# Reading a minibinder's interface with ferredoxin YfaE

The target is the 2Fe-2S ferredoxin YfaE from Nocardia.

Target sequence: MTDSPALRVELRRSGTTVTVLPAHTVLEALENQGIEVASLCRAGLCGSCEVTVLGAEFESTEPPEAIVSRPGGCAIRLCVATTGTLTRLVLDL

Starting binder: SSAALRRKLKKLTAVVLVYIDKKSGKKRTLMHPARLKSDDTIIVYDADGNPYEVVFDGGVAGSEADVAVAIKRVFSGLEIVDVLFFYANN

Modelled complex:
Amino acid sequence: MTDSPALRVELRRSGTTVTVLPAHTVLEALENQGIEVASLCRAGLCGSCEVTVLGAEFESTEPPEAIVSRPGGCAIRLCVATTGTLTRLVLDL
Amino acid sequence: SSAALRRKLKKLTAVVLVYIDKKSGKKRTLMHPARLKSDDTIIVYDADGNPYEVVFDGGVAGSEADVAVAIKRVFSGLEIVDVLFFYANN
């Protein structure tokens, strides 16, 4: 078994927990569970896949680049967010 | 000056807590949404959405370091080794 665990994603509004495997982005994992998130470009350039982040845990001293700071709070670009150093994510979904 | 820190803290979106996990000895990092509430208080939200009022000495007349000290006091159950501040882009 690997020592690189899957990313656990909590959707605060729905109360659902989704596991993201290393081969997938957070967006792909949500879509595989039937959860629709707006996405125009899937390359992280347009911002349509940004979702408000309520909390995150990661194993590095620098937040993943998918996490962005914007007026009103922090967001994560789901289309480029992967397990990488992220271990836990709480989203306003 | 107080106007400078106030202007920065008005753009505050999150605080990042780097701590040593006691069980593993590894550095772990928590990102908590945060916002300025008043000239001496920010609100920090934990992963469950619970608000924590963080009152910092000297208010906006002080520095980011004073805010970091106050954050460490509020989250004293963690062995915090660094506090980072996320600000919204203009």

All structures and binding effects described here are computed, not measured.

## The binder's second strand and its surroundings

Trial 1. If we swap P33D+F86V into the starting binder, is it predicted to hold the target any differently?

Result: Yes, it loses hold. Originally, binder P33 on the second strand rests against target L54, and binder F86 on the fifth meets target P63. The variant cannot be placed reliably on the target. A charge beside leucine or a shorter reach toward proline could hurt, but the two swaps cannot be judged separately.

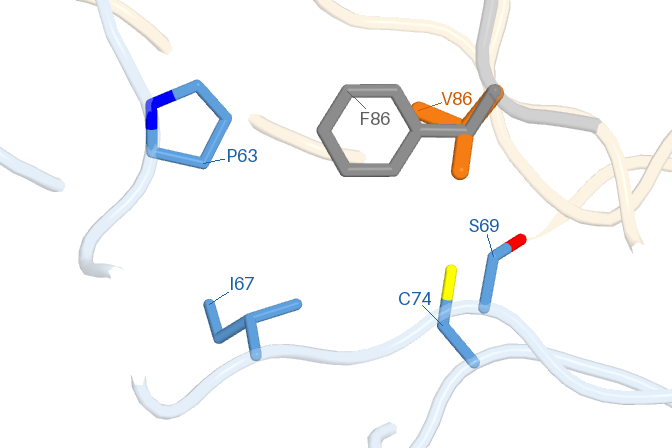
F86V overlaid on the earlier design's pose, with the old side chain gray, the new one orange, and target P63, I67, S69 and C74 blue. These views use one predicted model apiece and draw its polar contacts as dashes; only those that persist from model to model count as bonds in the text.

Trial 2. How is R28I expected to bind compared with the start?

Result: More weakly. Binder R28 forms a salt bridge with target E59, which uncharged isoleucine cannot make. With no trustworthy pose for the variant, the cause stays uncertain. The start remains the current lead.

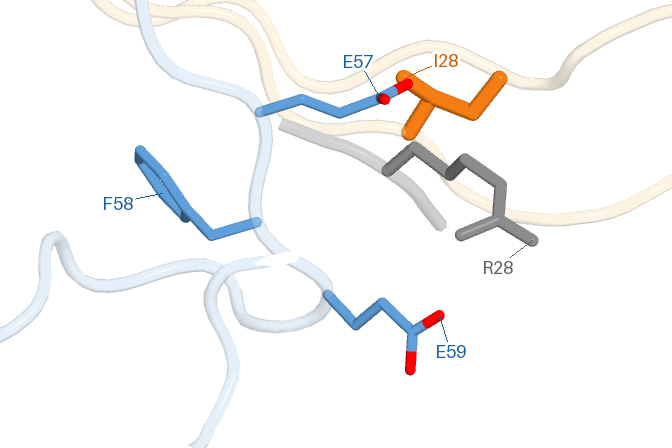
R28I beside target E57, F58 and E59.

Trial 3. Does T29S hold the target more tightly?

Result: Seemingly yes, by a large predicted margin, and it becomes the current lead. Like threonine, serine pairs its backbone with target F58, lies against that residue and hydrogen-bonds to the backbone of target S60. The gains appear nearby: binder V16 reaches target F58, while binder R28 adds a salt bridge to target E57 and a hydrogen bond to target T87. Removing threonine's methyl group may let the surfaces settle together.

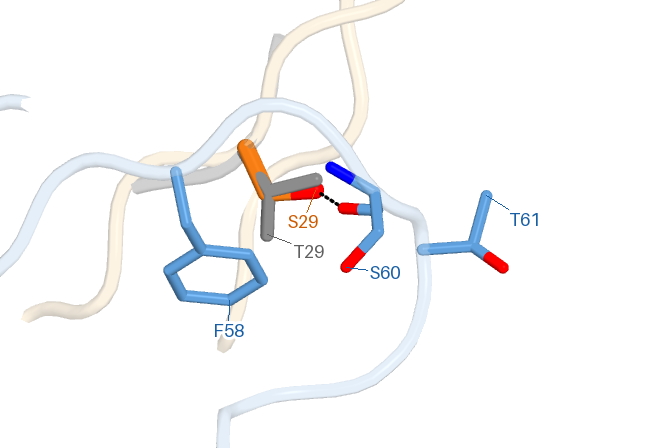
T29S beside target F58, S60 and T61.

Trial 4. If we swap in S29G, does the modelled hold change?

Result: Not really, so S29 stays. Glycine makes backbone hydrogen bonds with target F58 and S60. Its packing against F58 goes, but binder V16 and M31 now meet target P63, and binder K27 meets target T61. Backbone pairing may matter more here than serine's hydroxyl.

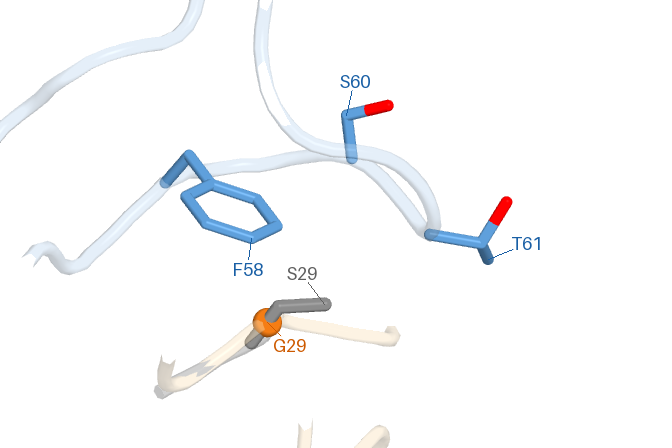
S29G with target F58, S60 and T61.

Trial 5. How is M31L predicted to bind compared with the current lead?

Result: More tightly, and the swap is carried forward. Both residues pair backbones with target A56. Methionine also packs against target A56, I67 and C74, which leucine does not do in this model, so the contacts leave the gain unexplained. Leucine's lower flexibility might help.

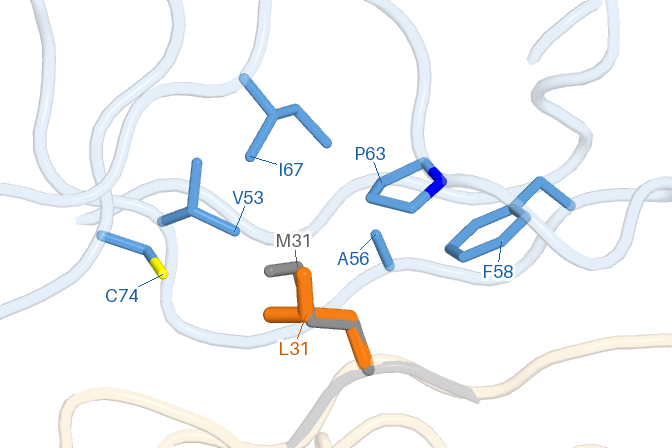
M31L among target V53, A56, F58, P63, I67 and C74.

Trial 6. Does R28M tighten the hold?

Result: Seemingly not; the predicted grip stays similar, and R28 is kept. Arginine's salt bridges to target E57 and E59 and its hydrogen bond to target T87 give way to methionine lying against E59. Charge therefore looks dispensable. A long, flexible side chain may fit where branched isoleucine does not, although isoleucine was tried in an earlier design.

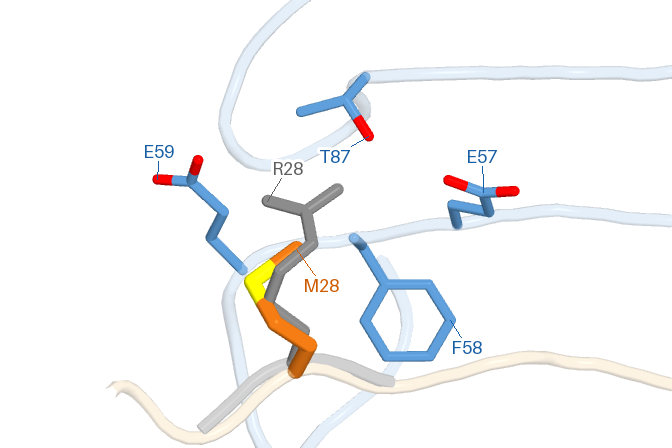
R28M near target E57, F58, E59 and T87.

## Along the target from F58 to G73

Trial 7. If we swap in T13V+A88T, is the computed hold any different?

Result: Not really, and neither swap is kept. On the binder's first strand, valine preserves T13's contact with target G73 but lacks the hydroxyl to bond with target S69. In a binder loop, A88 sits against target R70 and P71, whereas threonine only grazes them and S69. The lost contacts appear to contribute little.

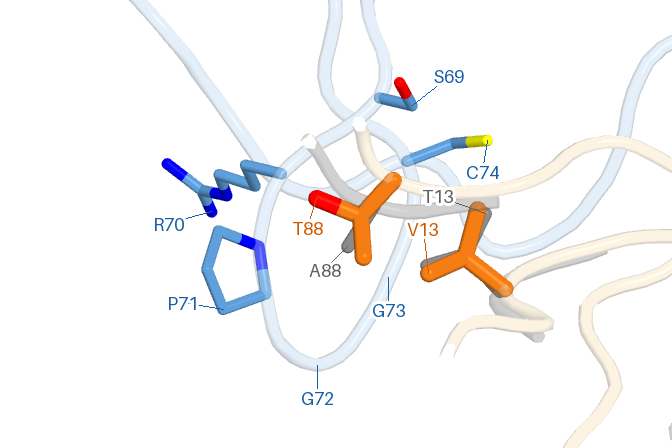
T13V+A88T with target S69, R70, P71, G72, G73 and C74.

Trial 8. How does the expected binding of F86N compare with the current lead's?

Result: It is about the same, so F86 stays. Phenylalanine leans on target P63, while the smaller, polar asparagine merely brushes P63 and S69. Binder Y87 loses its backbone hydrogen bond to target S69, and binder L31 picks up contact with P63, perhaps compensating for the missing ring.

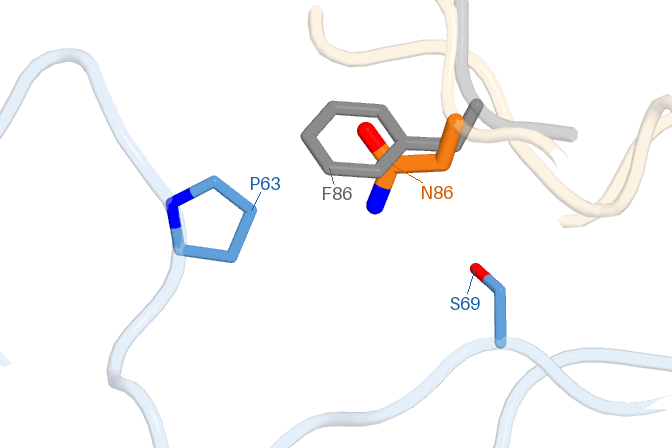
F86N near target P63 and S69.

Trial 9. Does T13L+S29K grip the target more tightly?

Result: Seemingly not; its predicted grip loosens greatly, and the pair is dropped. No dependable pose emerges. Leucine cannot reproduce binder T13's side-chain hydrogen bonding near target S69, and lysine may crowd the spot where binder S29 meets target F58 and S60. Crowding fits the earlier preference for small residues at 29, but this trial isolates neither swap.

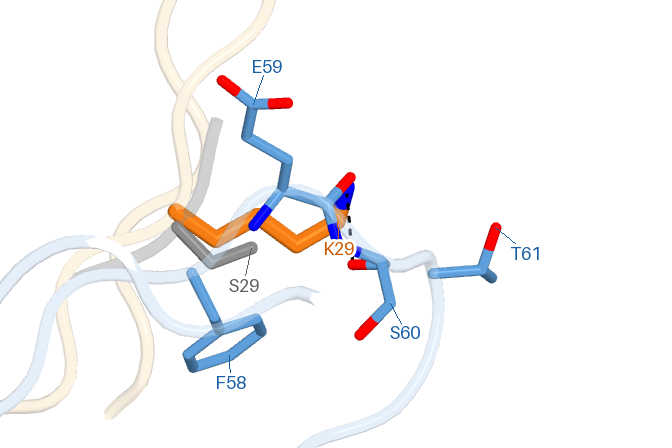
S29K beside target F58, E59, S60 and T61.

Trial 10. With T13K+Y87R swapped in, does the predicted hold shift?

Result: Not really, and the current lead stands. Lysine keeps the contact with target G73 and trades the S69 hydrogen bond for bonds to the backbones of target R70 and P71. Arginine only skims S69, losing Y87's backbone bond. Binder F86 gains contact with target V68 and S69 as binder A88 leaves R70 and P71. These exchanges may roughly cancel.

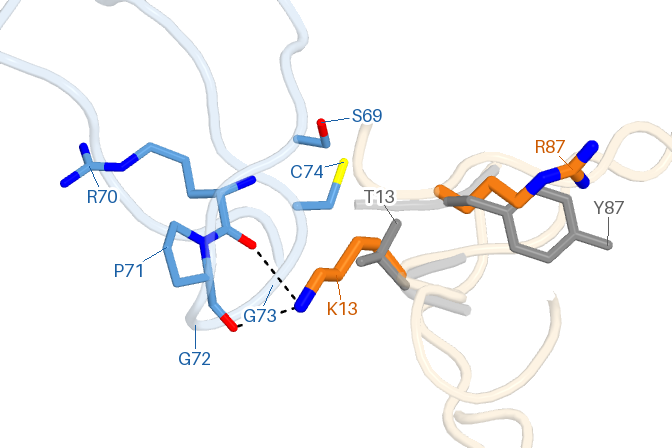
T13K+Y87R with target S69, R70, P71, G72, G73 and C74.

Trial 11. How is N89S modelled to bind relative to the current lead?

Result: Much as the lead does, so it is not adopted. Asparagine and serine at this binder loop position both make only glancing contact with target S69 and P71, presumably leaving little to gain or lose.

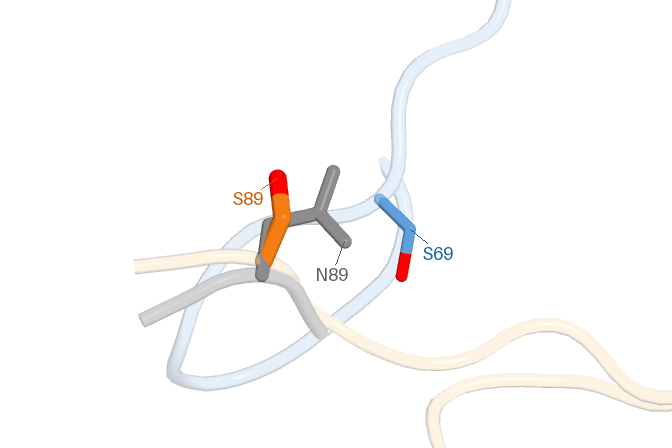
N89S near target S69.

## The binder's sheet and flanking loops

Trial 12. Does Y45T+F86M hold on more tightly?

Result: Seemingly yes; predicted binding improves, and both swaps join the current lead. Methionine keeps phenylalanine's contact with target P63 and also reaches target C74, although binder Y87 loses its backbone bond to target S69. On the binder's third strand, Y45 has no lasting target contact, and threonine just brushes target L54. A flexible nonpolar chain fitting against P63 and C74 is a plausible explanation, but neither swap is tested alone.

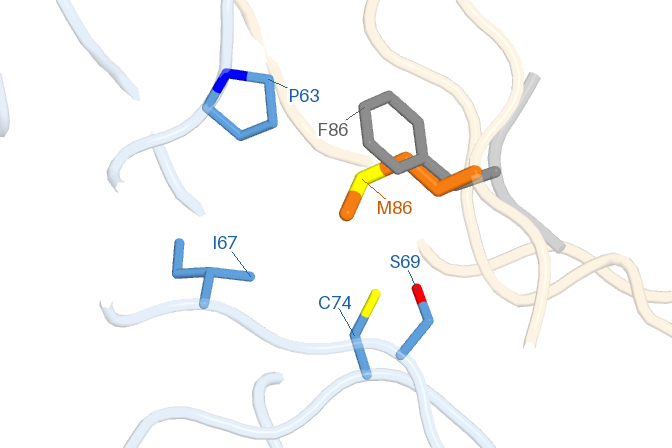
F86M among target P63, I67, S69 and C74.

Trial 13. If we swap in G49R, is the expected hold any different?

Result: Not really, so G49 stays. This glycine on the binder's fourth strand lies at the fringe of target R12, and arginine in its place finds no steady partner. Neighbouring binder D48 gains a salt bridge with R12, without evident benefit.

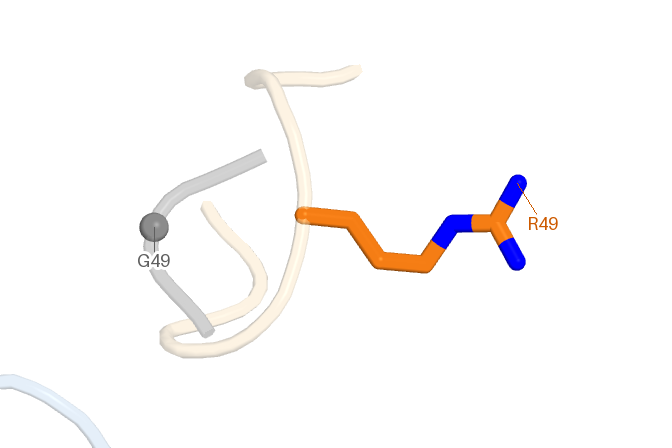
G49R with the old binder overlaid on the new pose and no target residue close enough to draw.

Trial 14. How is L31V predicted to bind compared with the current lead?

Result: More weakly, and L31 is retained. In the current lead, leucine nestles against target A56 and I67. Valine keeps the packing and backbone bond with A56 but meets target F58 instead of I67. Target C74 also loses binder M86 and contacts binder T13 and A14. Valine may be too short to fill this nonpolar patch.

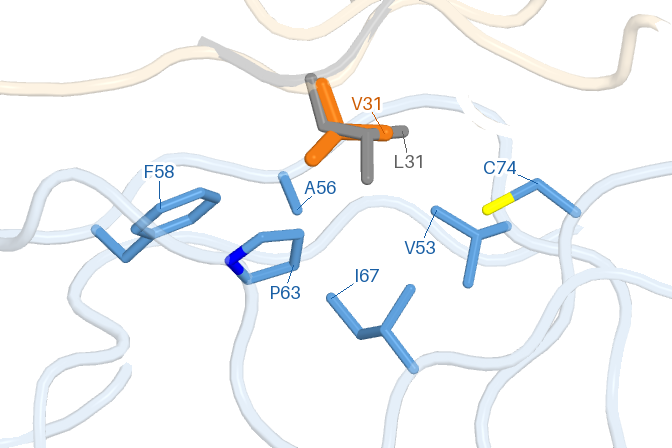
L31V among target V53, A56, F58, P63, I67 and C74.

Trial 15. Does S29M give a tighter hold?

Result: Seemingly not; the computed grip loosens, so serine stays. Methionine preserves backbone pairing with target F58 and lies against target F58, S60 and T61. However, the hydrogen bond to the S60 backbone disappears, as does binder V18's contact with T61. Extra bulk here seems to disrupt more than it adds.

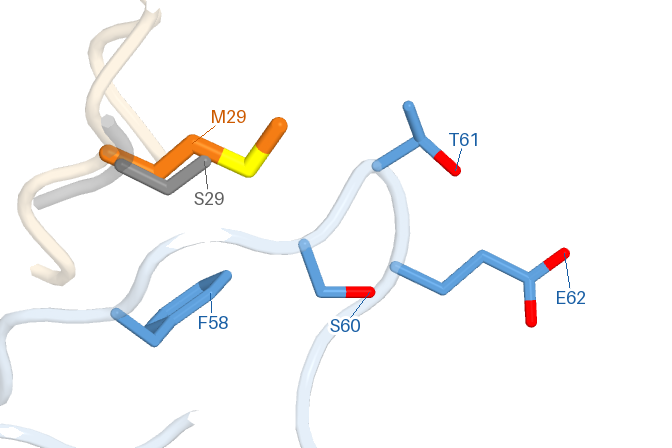
S29M beside target F58, S60, T61 and E62.

Trial 16. If we swap in P33V+A88I, does the predicted hold change?

Result: Not really, and neither swap is carried forward. Valine takes over proline's contact with target L54, and isoleucine takes over alanine's with target R70 and P71. Binder A47 gains contact with target G55, while binder D48 comes near the similarly charged target E10. Both swapped positions appear to tolerate another nonpolar side chain.

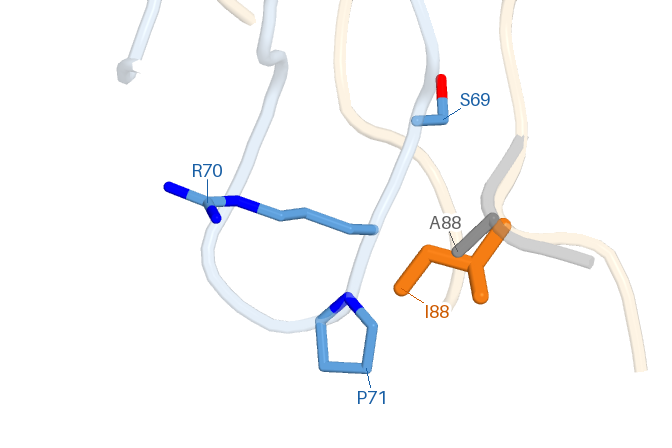
A88I near target S69, R70 and P71.

## The interface as a whole

The best design is T29S+M31L+Y45T+F86M, which has a confidently modelled interface and is predicted to bind far better than the start.

Final binder: SSAALRRKLKKLTAVVLVYIDKKSGKKRSLLHPARLKSDDTIIVTDADGNPYEVVFDGGVAGSEADVAVAIKRVFSGLEIVDVLFMYANN

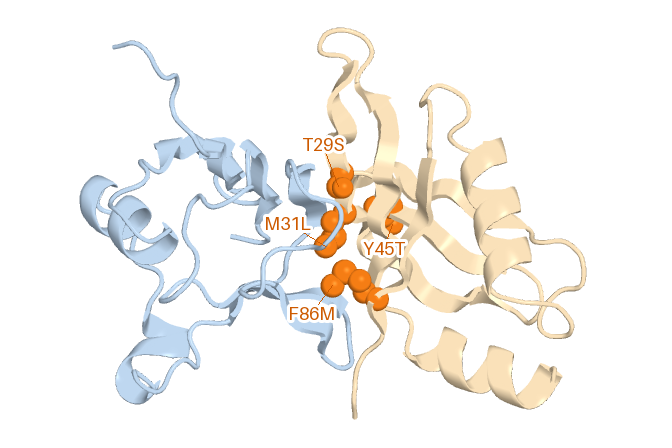
The whole final complex, with the target pale blue, the binder pale orange and the side chains that differ from the start as orange spheres.

The predictions favor a binder whose second strand pairs its backbone with target A56 and F58, through binder positions 31 and 29. Position 29 does best when small, as serine or glycine. Position 31 prefers leucine, facing target A56 and I67. Binder V16 and V18 flank this pairing against target F58 and T61, and position 28 suits a long side chain, arginine or methionine, beside target E59.

Around that core, the predictions favor methionine at binder 86 against target P63 and C74, with the caveat that it comes together with T45. Nonpolar residues serve at binder 33 and 88, while binder 13, 49, 87 and 89 tolerate some swaps without gain.

The choices to avoid, by these predictions, are threonine or methionine at 29, valine or methionine at 31, and isoleucine at 28, along with the pairs P33D+F86V and especially T13L+S29K.